Interviewer: The surface this antibody Fv covers on its target, a glutaredoxin-like protein, is a patch of loops bordered by a helix and a strand.

The target sequence is MSNHVTLYTTTWCPFCQRLTKALDRTNTPYTNIDVEQDLDAAAWVESVNDGNRVVPTVKYSDGTHATNPPASEVRRKLEELSS

The starting design is VH: QVQLQQSGAELVKPGASVKLSCKASGYTFTNLVMYWVKQRPGQGLEWIGEIFPGNGETNFNEKFKSKATLTVDKSSSTAYMQLSSLTSEDSAVYYCTRFAYLWYWGQGTLVTVSA VL: DIQMTQSPASLSVSVGETVTITCRASENVGAYFAWYQQKQGKSPQLLVYAASRLADGVPSRFSGSGSGTQYSLKINSLQSEDFGSYYCQHNYGYQMTFGGGTKLEIK

Backbone model:
Amino acid sequence: MSNHVTLYTTTWCPFCQRLTKALDRTNTPYTNIDVEQDLDAAAWVESVNDGNRVVPTVKYSDGTHATNPPASEVRRKLEELSS
Amino acid sequence: QVQLQQSGAELVKPGASVKLSCKASGYTFTNLVMYWVKQRPGQGLEWIGEIFPGNGETNFNEKFKSKATLTVDKSSSTAYMQLSSLTSEDSAVYYCTRFAYLWYWGQGTLVTVSA
Amino acid sequence: DIQMTQSPASLSVSVGETVTITCRASENVGAYFAWYQQKQGKSPQLLVYAASRLADGVPSRFSGSGSGTQYSLKINSLQSEDFGSYYCQHNYGYQMTFGGGTKLEIK
Repeated sequence: MSNHVTLYTTTWCPFCQRLTKALDRTNTPYTNIDVEQDLDAAAWVESVNDGNRVVPTVKYSDGTHATNPPASEVRRKLEELSS
Repeated sequence: QVQLQQSGAELVKPGASVKLSCKASGYTFTNLVMYWVKQRPGQGLEWIGEIFPGNGETNFNEKFKSKATLTVDKSSSTAYMQLSSLTSEDSAVYYCTRFAYLWYWGQGTLVTVSA
Repeated sequence: DIQMTQSPASLSVSVGETVTITCRASENVGAYFAWYQQKQGKSPQLLVYAASRLADGVPSRFSGSGSGTQYSLKINSLQSEDFGSYYCQHNYGYQMTFGGGTKLEIK
């Protein structure tokens, strides 16, 4: 599993489903954290979204993050981090 | 505080077009998909389509592809839906709604198509 | 497209009764499933999300259950404020579909 990309998700979010399916289709590695199972993860997600729990939120190994990014942006960022 | 403020009621003639607005506040507009939903009087809810304000991409219920046009204005955090070639079948309340963790709904806009 | 069949279309019941409303999806929608209450003249209000979780402020007399293709909303000991319309909804993938609705009326 990649240590470059972490997805913060829930099991009922359609955008989480869309993102994970698109990444799986291209075998793009990621770690998934269900924010319902991890209160510290939920708090971090809120801290980067103006106090709102917005999913999916993506954290990268370089400390940057993106809210609800398309799969192509995640793949591009992973390429940058892997080079 | 998340809010979706929709434009006021419209009374329009058959064959005309109308453009409805949904102004978002309390969150980053470009981060979340905006959905549009139709409800005819005494009837249920129908999904019209969605738009992602970040890149302008849309997905539609096939039934509404030729009826509705979805756009956004990022600078005003406002989503728009234009309904064309209006008939009495288009008389309805139209809602905008947005999902992040839970659903938030606008108050609805009544469109009445009357000769 | 995933079809949502909601039943019954209407119910006439008394305060204090227990009601079950059902919704069948033509394909597995998992936890991408919600229930809404709509009072006349108002926008829909979320009751249940993730098939079985109560939204904040919703009384415990409401419960949602089910998974896959079969879902139910149960209202125990109806109160006068519970009359109105109820809708199931899925948002699986790139679709959003509502059930046909259930109008819950005072007998």

How should we read what follows?

Designer: Both structures and outcomes are model predictions, so experiments might show something different. Numbering is sequential along each chain. Antibody residues are marked heavy or light, and the others are the target's. Each candidate is compared with the working design, the best so far.

Interviewer: Take heavy tyrosine 101 to phenylalanine and light tyrosine 92 to valine. The first tyrosine lies against Thr10, Trp12 and Arg53, hydrogen-bonding to Trp12, Glu36 and Arg53. The second touches Gln17 and bonds to Lys21. Is binding lost?

Designer: Yes, predicted binding declines. Phenylalanine keeps the packing, but valine only grazes Gln17. Both positions lose their hydrogen bonds, a likely cost.

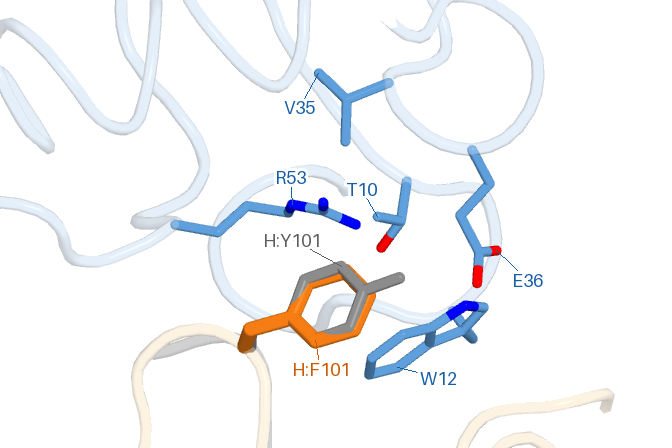
Heavy tyrosine 101 to phenylalanine near Trp12, Glu36 and Arg53, with the old side chain gray, the new orange and target residues blue. Only one of the repeated predictions is pictured each time, with dashes for its possible hydrogen bonds; the text goes by what most predictions agree on, which may be fewer bonds.

Interviewer: Heavy Glu50 forms a salt bridge with Arg18, and light Ala50 touches Trp12. Rate heavy glutamate 50 to methionine with light alanine 50 to serine: helps, hurts, or neutral?

Designer: Hurts, in the model. Serine still meets Trp12, but uncharged methionine finds no lasting partner. The missing salt bridge probably outweighs the new contacts heavy CDR3 makes with Trp12 and Val55.

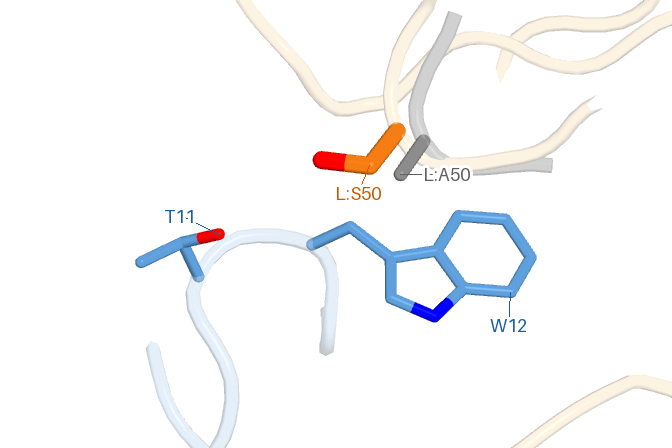
Light alanine 50 to serine beside Thr11 and Trp12.

Interviewer: Light Arg53 rests on Trp12 and pairs with Glu36, while light Tyr92 reaches Gln17 and Lys21. Would you expect light arginine 53 to phenylalanine with light tyrosine 92 to arginine to help engagement?

Designer: No, it should hinder engagement greatly. No reliable pose emerges, so I can only speculate: one substitution removes a salt bridge, and the other puts positive charge near Lys21.

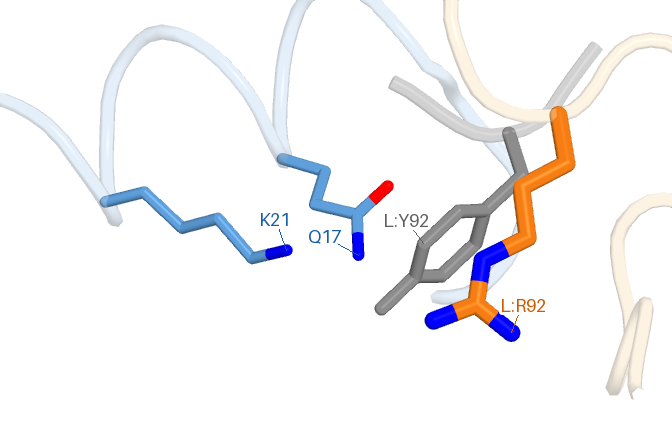
Light tyrosine 92 to arginine with Gln17 and Lys21.

Interviewer: Consider heavy asparagine 31 to glutamate, heavy tyrosine 101 to lysine and light tyrosine 32 to proline. The asparagine meets Thr67 and Asn68, the heavy tyrosine Thr10, Trp12, Glu36 and Arg53, and the light tyrosine Thr11 through Pro14 plus Gln17. Is association less stable?

Designer: Yes, predicted association is far less stable, and the binder's placement is uncertain. Removing two rings that flank Trp12 plausibly takes away much of its grip.

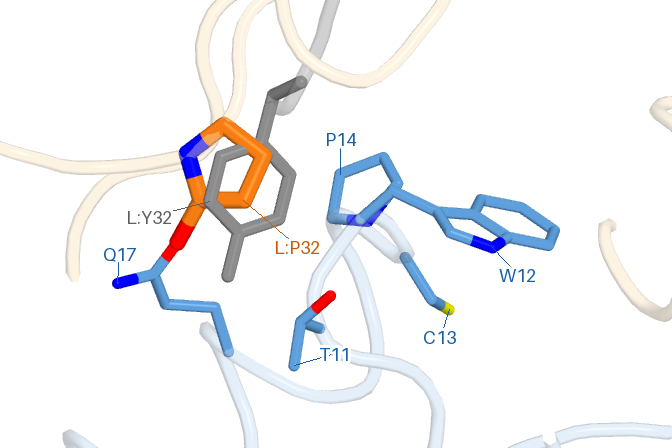
Light tyrosine 32 to proline with Trp12, Pro14 and Gln17.

Interviewer: Light Tyr32 covers that stretch around Trp12, and the backbone of light Gly93 bonds to Gln17 and Arg18. Does light tyrosine 32 to arginine with light glycine 93 to serine hurt binding?

Designer: Yes, it hurts predicted binding. Arginine keeps Trp12 and bonds to Gln17, but leaves Thr11, Cys13 and Pro14. Serine loses both backbone bonds, perhaps because they favor a conformation that comes easily to glycine.

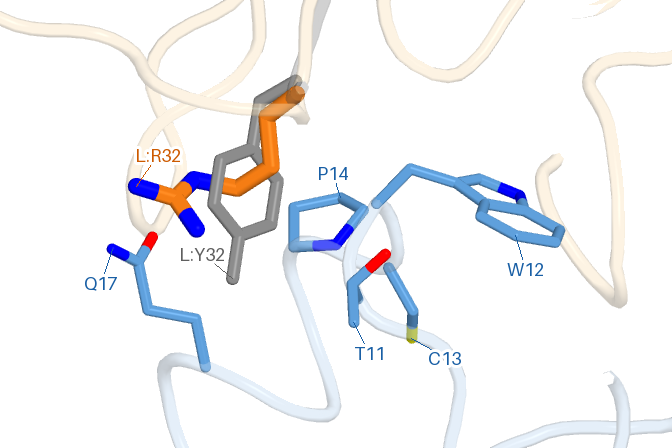
Light tyrosine 32 to arginine near Trp12, Pro14 and Gln17.

Interviewer: Heavy Leu32 touches Val54, and light Tyr32 still spans Thr11 through Pro14 and Gln17. Is binding lost with heavy leucine 32 to phenylalanine and light tyrosine 32 to isoleucine?

Designer: Yes, modelled binding declines. Phenylalanine retains Val54, but isoleucine misses Thr11 and Cys13, and light Tyr92 loses its bond to Lys21. A branched side chain seems a poor replacement for a broad ring.

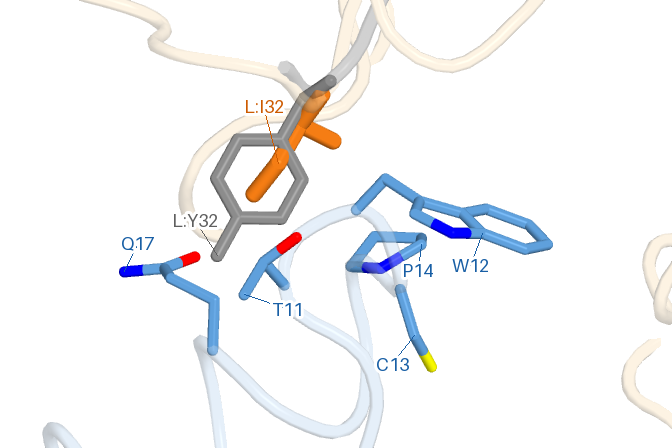
Light tyrosine 32 to isoleucine beside Trp12, Cys13 and Pro14.

Interviewer: Rate three heavy substitutions together: glycine 26 to isoleucine, leucine 32 to methionine and glutamate 50 to glycine. The originals provide a backbone bond to Asn52, contact with Val54 and the Arg18 salt bridge, respectively.

Designer: They hurt badly in the prediction. Methionine adds Phe15 and Asn68, but the other two positions disengage, and light Gly93 loses its bond to Arg18. Abandoning Arg18 may explain much of the drop.

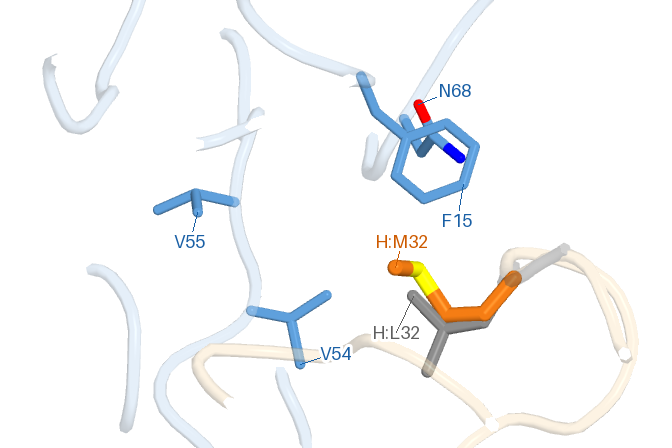
Heavy leucine 32 to methionine among Phe15, Val54 and Asn68.

Interviewer: Heavy Phe99 lies along Trp12, Cys13, Pro14 and Phe15, while light Arg53 meets Trp12 and Glu36. Would you expect heavy phenylalanine 99 to tyrosine with light arginine 53 to asparagine to help?

Designer: No, they should hinder engagement. Tyrosine keeps the same neighbors, but asparagine leaves Trp12 and only brushes Glu36. I suspect the lost salt bridge, though a hydroxyl in that nonpolar spot could also cost something.

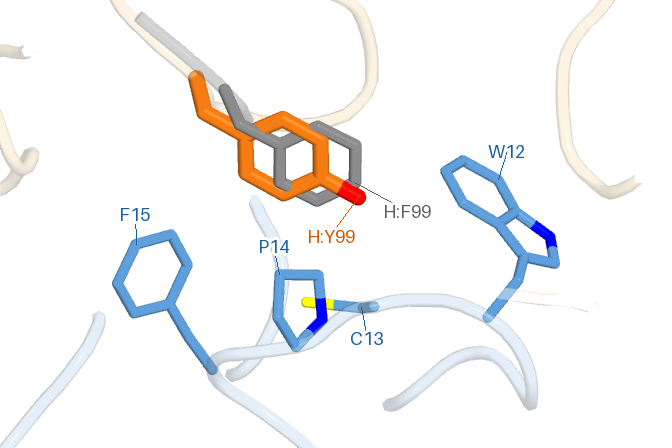
Heavy phenylalanine 99 to tyrosine along Trp12 through Phe15.

Interviewer: Now heavy phenylalanine 29 to serine, heavy alanine 100 to serine and light tyrosine 32 to phenylalanine. The first has no lasting target contact, the second touches Val54, and the third covers Thr11 through Pro14 and Gln17. Is association less stable?

Designer: No, predicted association becomes more stable, and this becomes the working design. Heavy Ser100 adds a backbone-to-backbone bond with Val55, light Phe32 keeps everything but Thr11, and heavy Ser29 skims Thr67. Heavy Tyr27 gains Asp50, though heavy Tyr101 loses its Glu36 bond. Retaining the ring while adding contacts may explain the gain, but no single substitution can take credit.

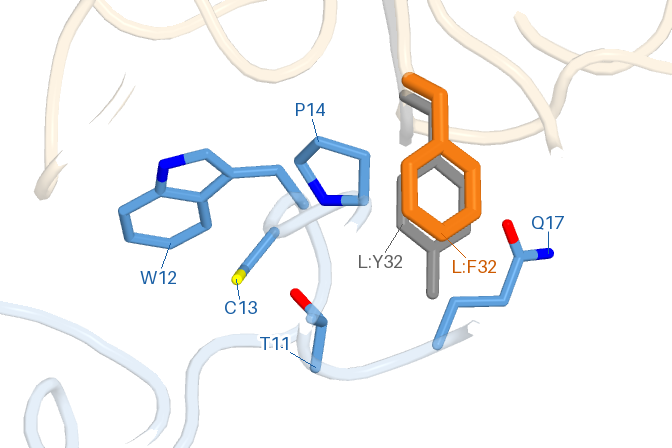
Light tyrosine 32 to phenylalanine with Trp12, Pro14 and Gln17.

Interviewer: Here heavy Tyr101 touches Thr10, Trp12 and Arg53, its backbone bonding to Trp12. Light Gly93 bonds to Gln17 and Arg18. Does heavy tyrosine 101 to phenylalanine with light glycine 93 to serine hurt binding?

Designer: Yes, it hurts computed binding. The ring keeps its neighbors, but the backbone bond to Trp12 disappears, and serine holds only Gln17. Small backbone shifts may be responsible.

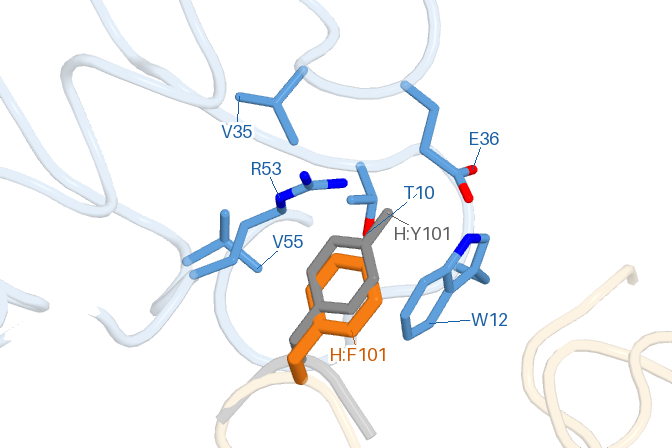
Heavy tyrosine 101 to phenylalanine near Thr10, Trp12 and Arg53.

Interviewer: Heavy Tyr101 keeps those contacts in the working design, and light Asn91 touches Pro14. Is binding lost with heavy tyrosine 101 to arginine and light asparagine 91 to aspartate?

Designer: Yes, predicted binding falls sharply. Aspartate stays on Pro14, but arginine hardly reaches Trp12 or Arg53, and heavy Ser100 loses its Val55 bond. Lost ring packing and repulsion from the target's Arg53 are plausible causes.

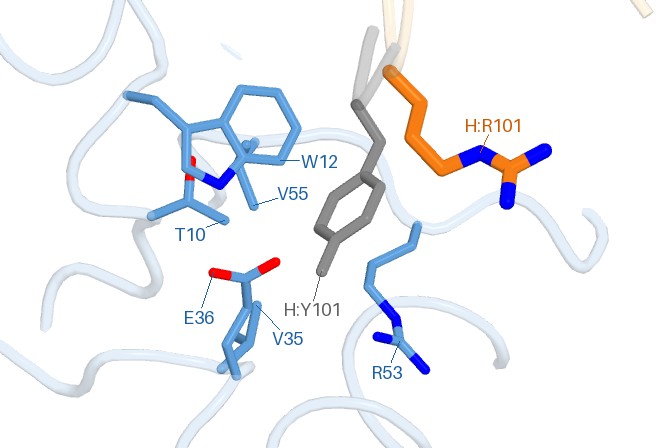
Heavy tyrosine 101 to arginine with Trp12, Glu36 and Arg53.

Interviewer: Rate heavy leucine 32 to phenylalanine, light valine 29 to isoleucine and light alanine 31 to serine. The leucine touches Val54, the valine has no stable target contact, and the alanine grazes Thr11 and Trp12.

Designer: The set hurts, as modelled. Phenylalanine adds Phe15, Thr67 and Asn68, isoleucine stays uninvolved, and serine brushes Trp12. Heavy Tyr101 loses its backbone bond to Trp12, which may matter more than the extra packing.

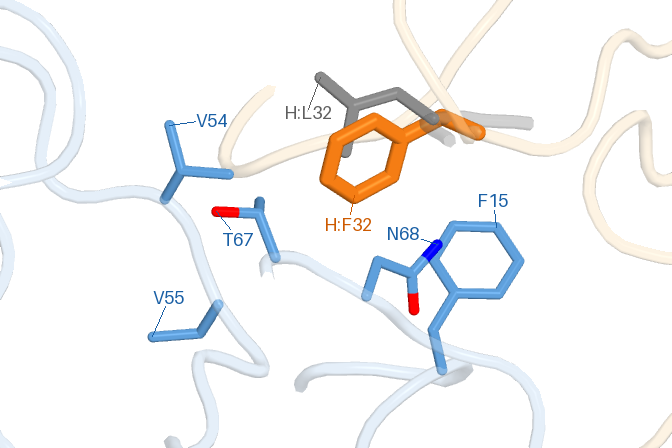
Heavy leucine 32 to phenylalanine among Phe15, Val54, Thr67 and Asn68.

Interviewer: Heavy Ser100 holds Val54 and Val55, and light Phe32 covers Trp12 through Pro14 and Gln17. Would you expect heavy serine 100 to phenylalanine with light phenylalanine 32 to arginine to help?

Designer: No, they should hinder engagement severely. The new phenylalanine keeps both valines and adds Asn52, but arginine again bonds to Gln17 while leaving Cys13 and Pro14. That nonpolar patch seems to need a ring.

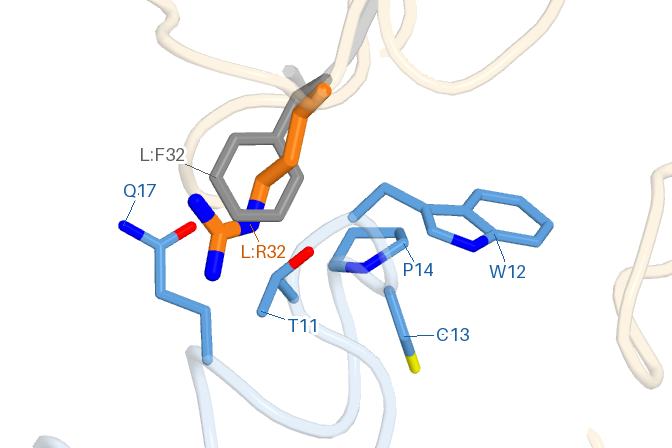
Light phenylalanine 32 to arginine beside Cys13, Pro14 and Gln17.

Interviewer: Heavy Asn31 hydrogen-bonds to Thr67 and Asn68, while light Tyr92 touches Gln17 and bonds to Lys21. Does heavy asparagine 31 to tyrosine with light tyrosine 92 to glycine make association less stable?

Designer: No, modelled association becomes more stable, so both carry forward. Tyrosine lies against Thr67 and preserves the backbone bond to Asn68. Glycine only skims Pro14 and Gln17, so the Lys21 bond appears dispensable. The new packing may help, along with added heavy CDR3 contacts on Val55 and Pro14.

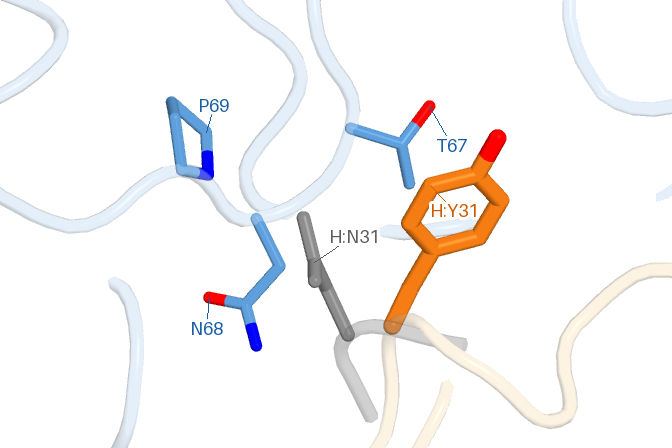
Heavy asparagine 31 to tyrosine near Thr67, Asn68 and Pro69.

Interviewer: Heavy Phe52 only grazes Asn68, and light Asn91 now just brushes Trp12 and Pro14. Does heavy phenylalanine 52 to asparagine with light asparagine 91 to histidine hurt binding?

Designer: No, it helps predicted binding, and both join the working design. The new asparagine has no persistent target contact, and histidine stays marginal. Heavy Ser100 gains packing against Val54, but the contacts don't really explain the improvement.

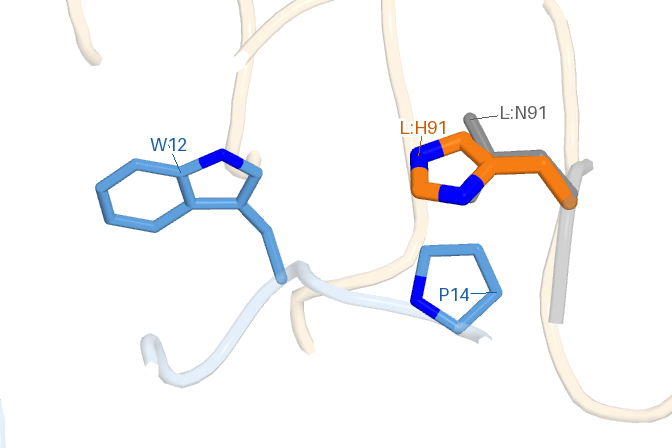
Light asparagine 91 to histidine beside Trp12 and Pro14.

Interviewer: Heavy Phe99 spans Trp12 through Phe15, while light His91 skims Trp12 and Pro14. Is binding lost with heavy phenylalanine 99 to histidine and light histidine 91 to tyrosine?

Designer: Yes, computed binding declines steeply. Tyrosine presses against Trp12 and Pro14 and bonds to the Trp12 backbone, but the new histidine loses Trp12. A smaller, polar ring probably suits this hydrophobic center poorly, though tyrosine could also crowd it.

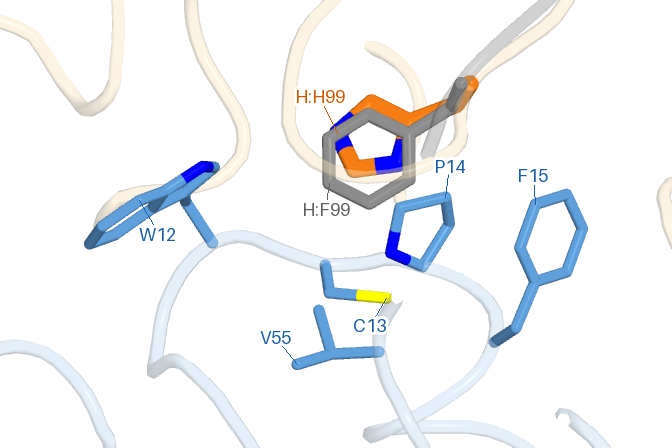
Heavy phenylalanine 99 to histidine along Trp12 through Phe15.

Interviewer: Heavy Tyr31 meets Thr67 and Asn68, and light Phe32 covers Trp12 through Pro14 and Gln17. Rate heavy tyrosine 31 to aspartate with light phenylalanine 32 to asparagine.

Designer: The pair hurts greatly in the model. Aspartate scarcely reaches Thr67 or Asn68, and asparagine keeps only a hydrogen bond to Gln17. Heavy Thr28 gains bonds to Asp50, but polar contacts apparently cannot replace two rings' worth of packing.

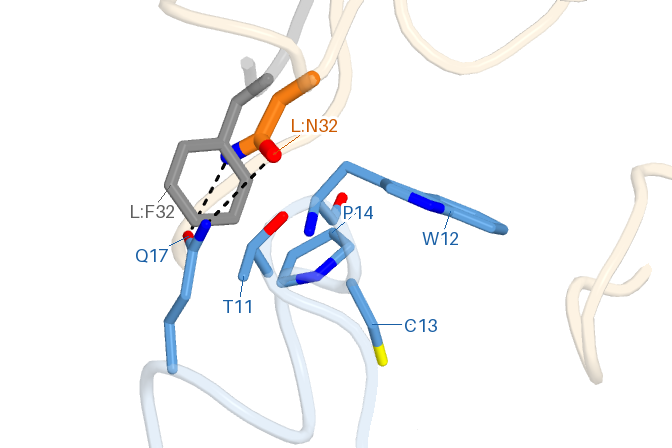
Light phenylalanine 32 to asparagine with Trp12, Pro14 and Gln17.

Interviewer: Which design is best overall?

Designer: The working design with heavy Ser29, Tyr31, Asn52 and Ser100, plus light Phe32, His91 and Gly92. Its modelled interface is confident, and it is predicted to bind far better than the start.

Its sequence is VH: QVQLQQSGAELVKPGASVKLSCKASGYTSTYLVMYWVKQRPGQGLEWIGEINPGNGETNFNEKFKSKATLTVDKSSSTAYMQLSSLTSEDSAVYYCTRFSYLWYWGQGTLVTVSA VL: DIQMTQSPASLSVSVGETVTITCRASENVGAFFAWYQQKQGKSPQLLVYAASRLADGVPSRFSGSGSGTQYSLKINSLQSEDFGSYYCQHHGGYQMTFGGGTKLEIK

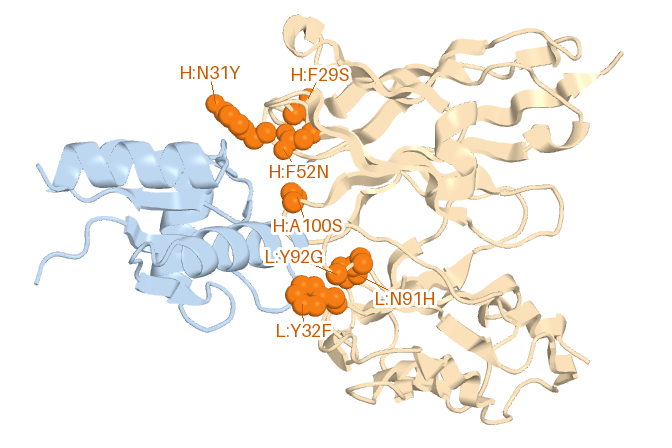
The final complex, with the target pale blue, the binder pale orange and side chains that differ from the start as orange spheres.

Interviewer: What does this target want from a binder?

Designer: The predictions favor aromatic rings around Trp12 through Phe15: phenylalanine at heavy 99 and light 32, and tyrosine at heavy 101. Around them, they favor charge partners, heavy Glu50 for Arg18 and light Arg53 for Glu36. Small residues suit the backbone bonds, light Gly93 to Gln17 and Arg18, and heavy Ser100 to Val55. At the edge, heavy Tyr31 covers Thr67, while light 92 needs no large side chain.

They disfavor trading the central rings for charged, polar or smaller residues, breaking either salt bridge, and replacing light Gly93. Extra contacts from enlarging heavy Leu32 never come with a predicted gain. Since every candidate combines substitutions, each preference for a single position remains an inference.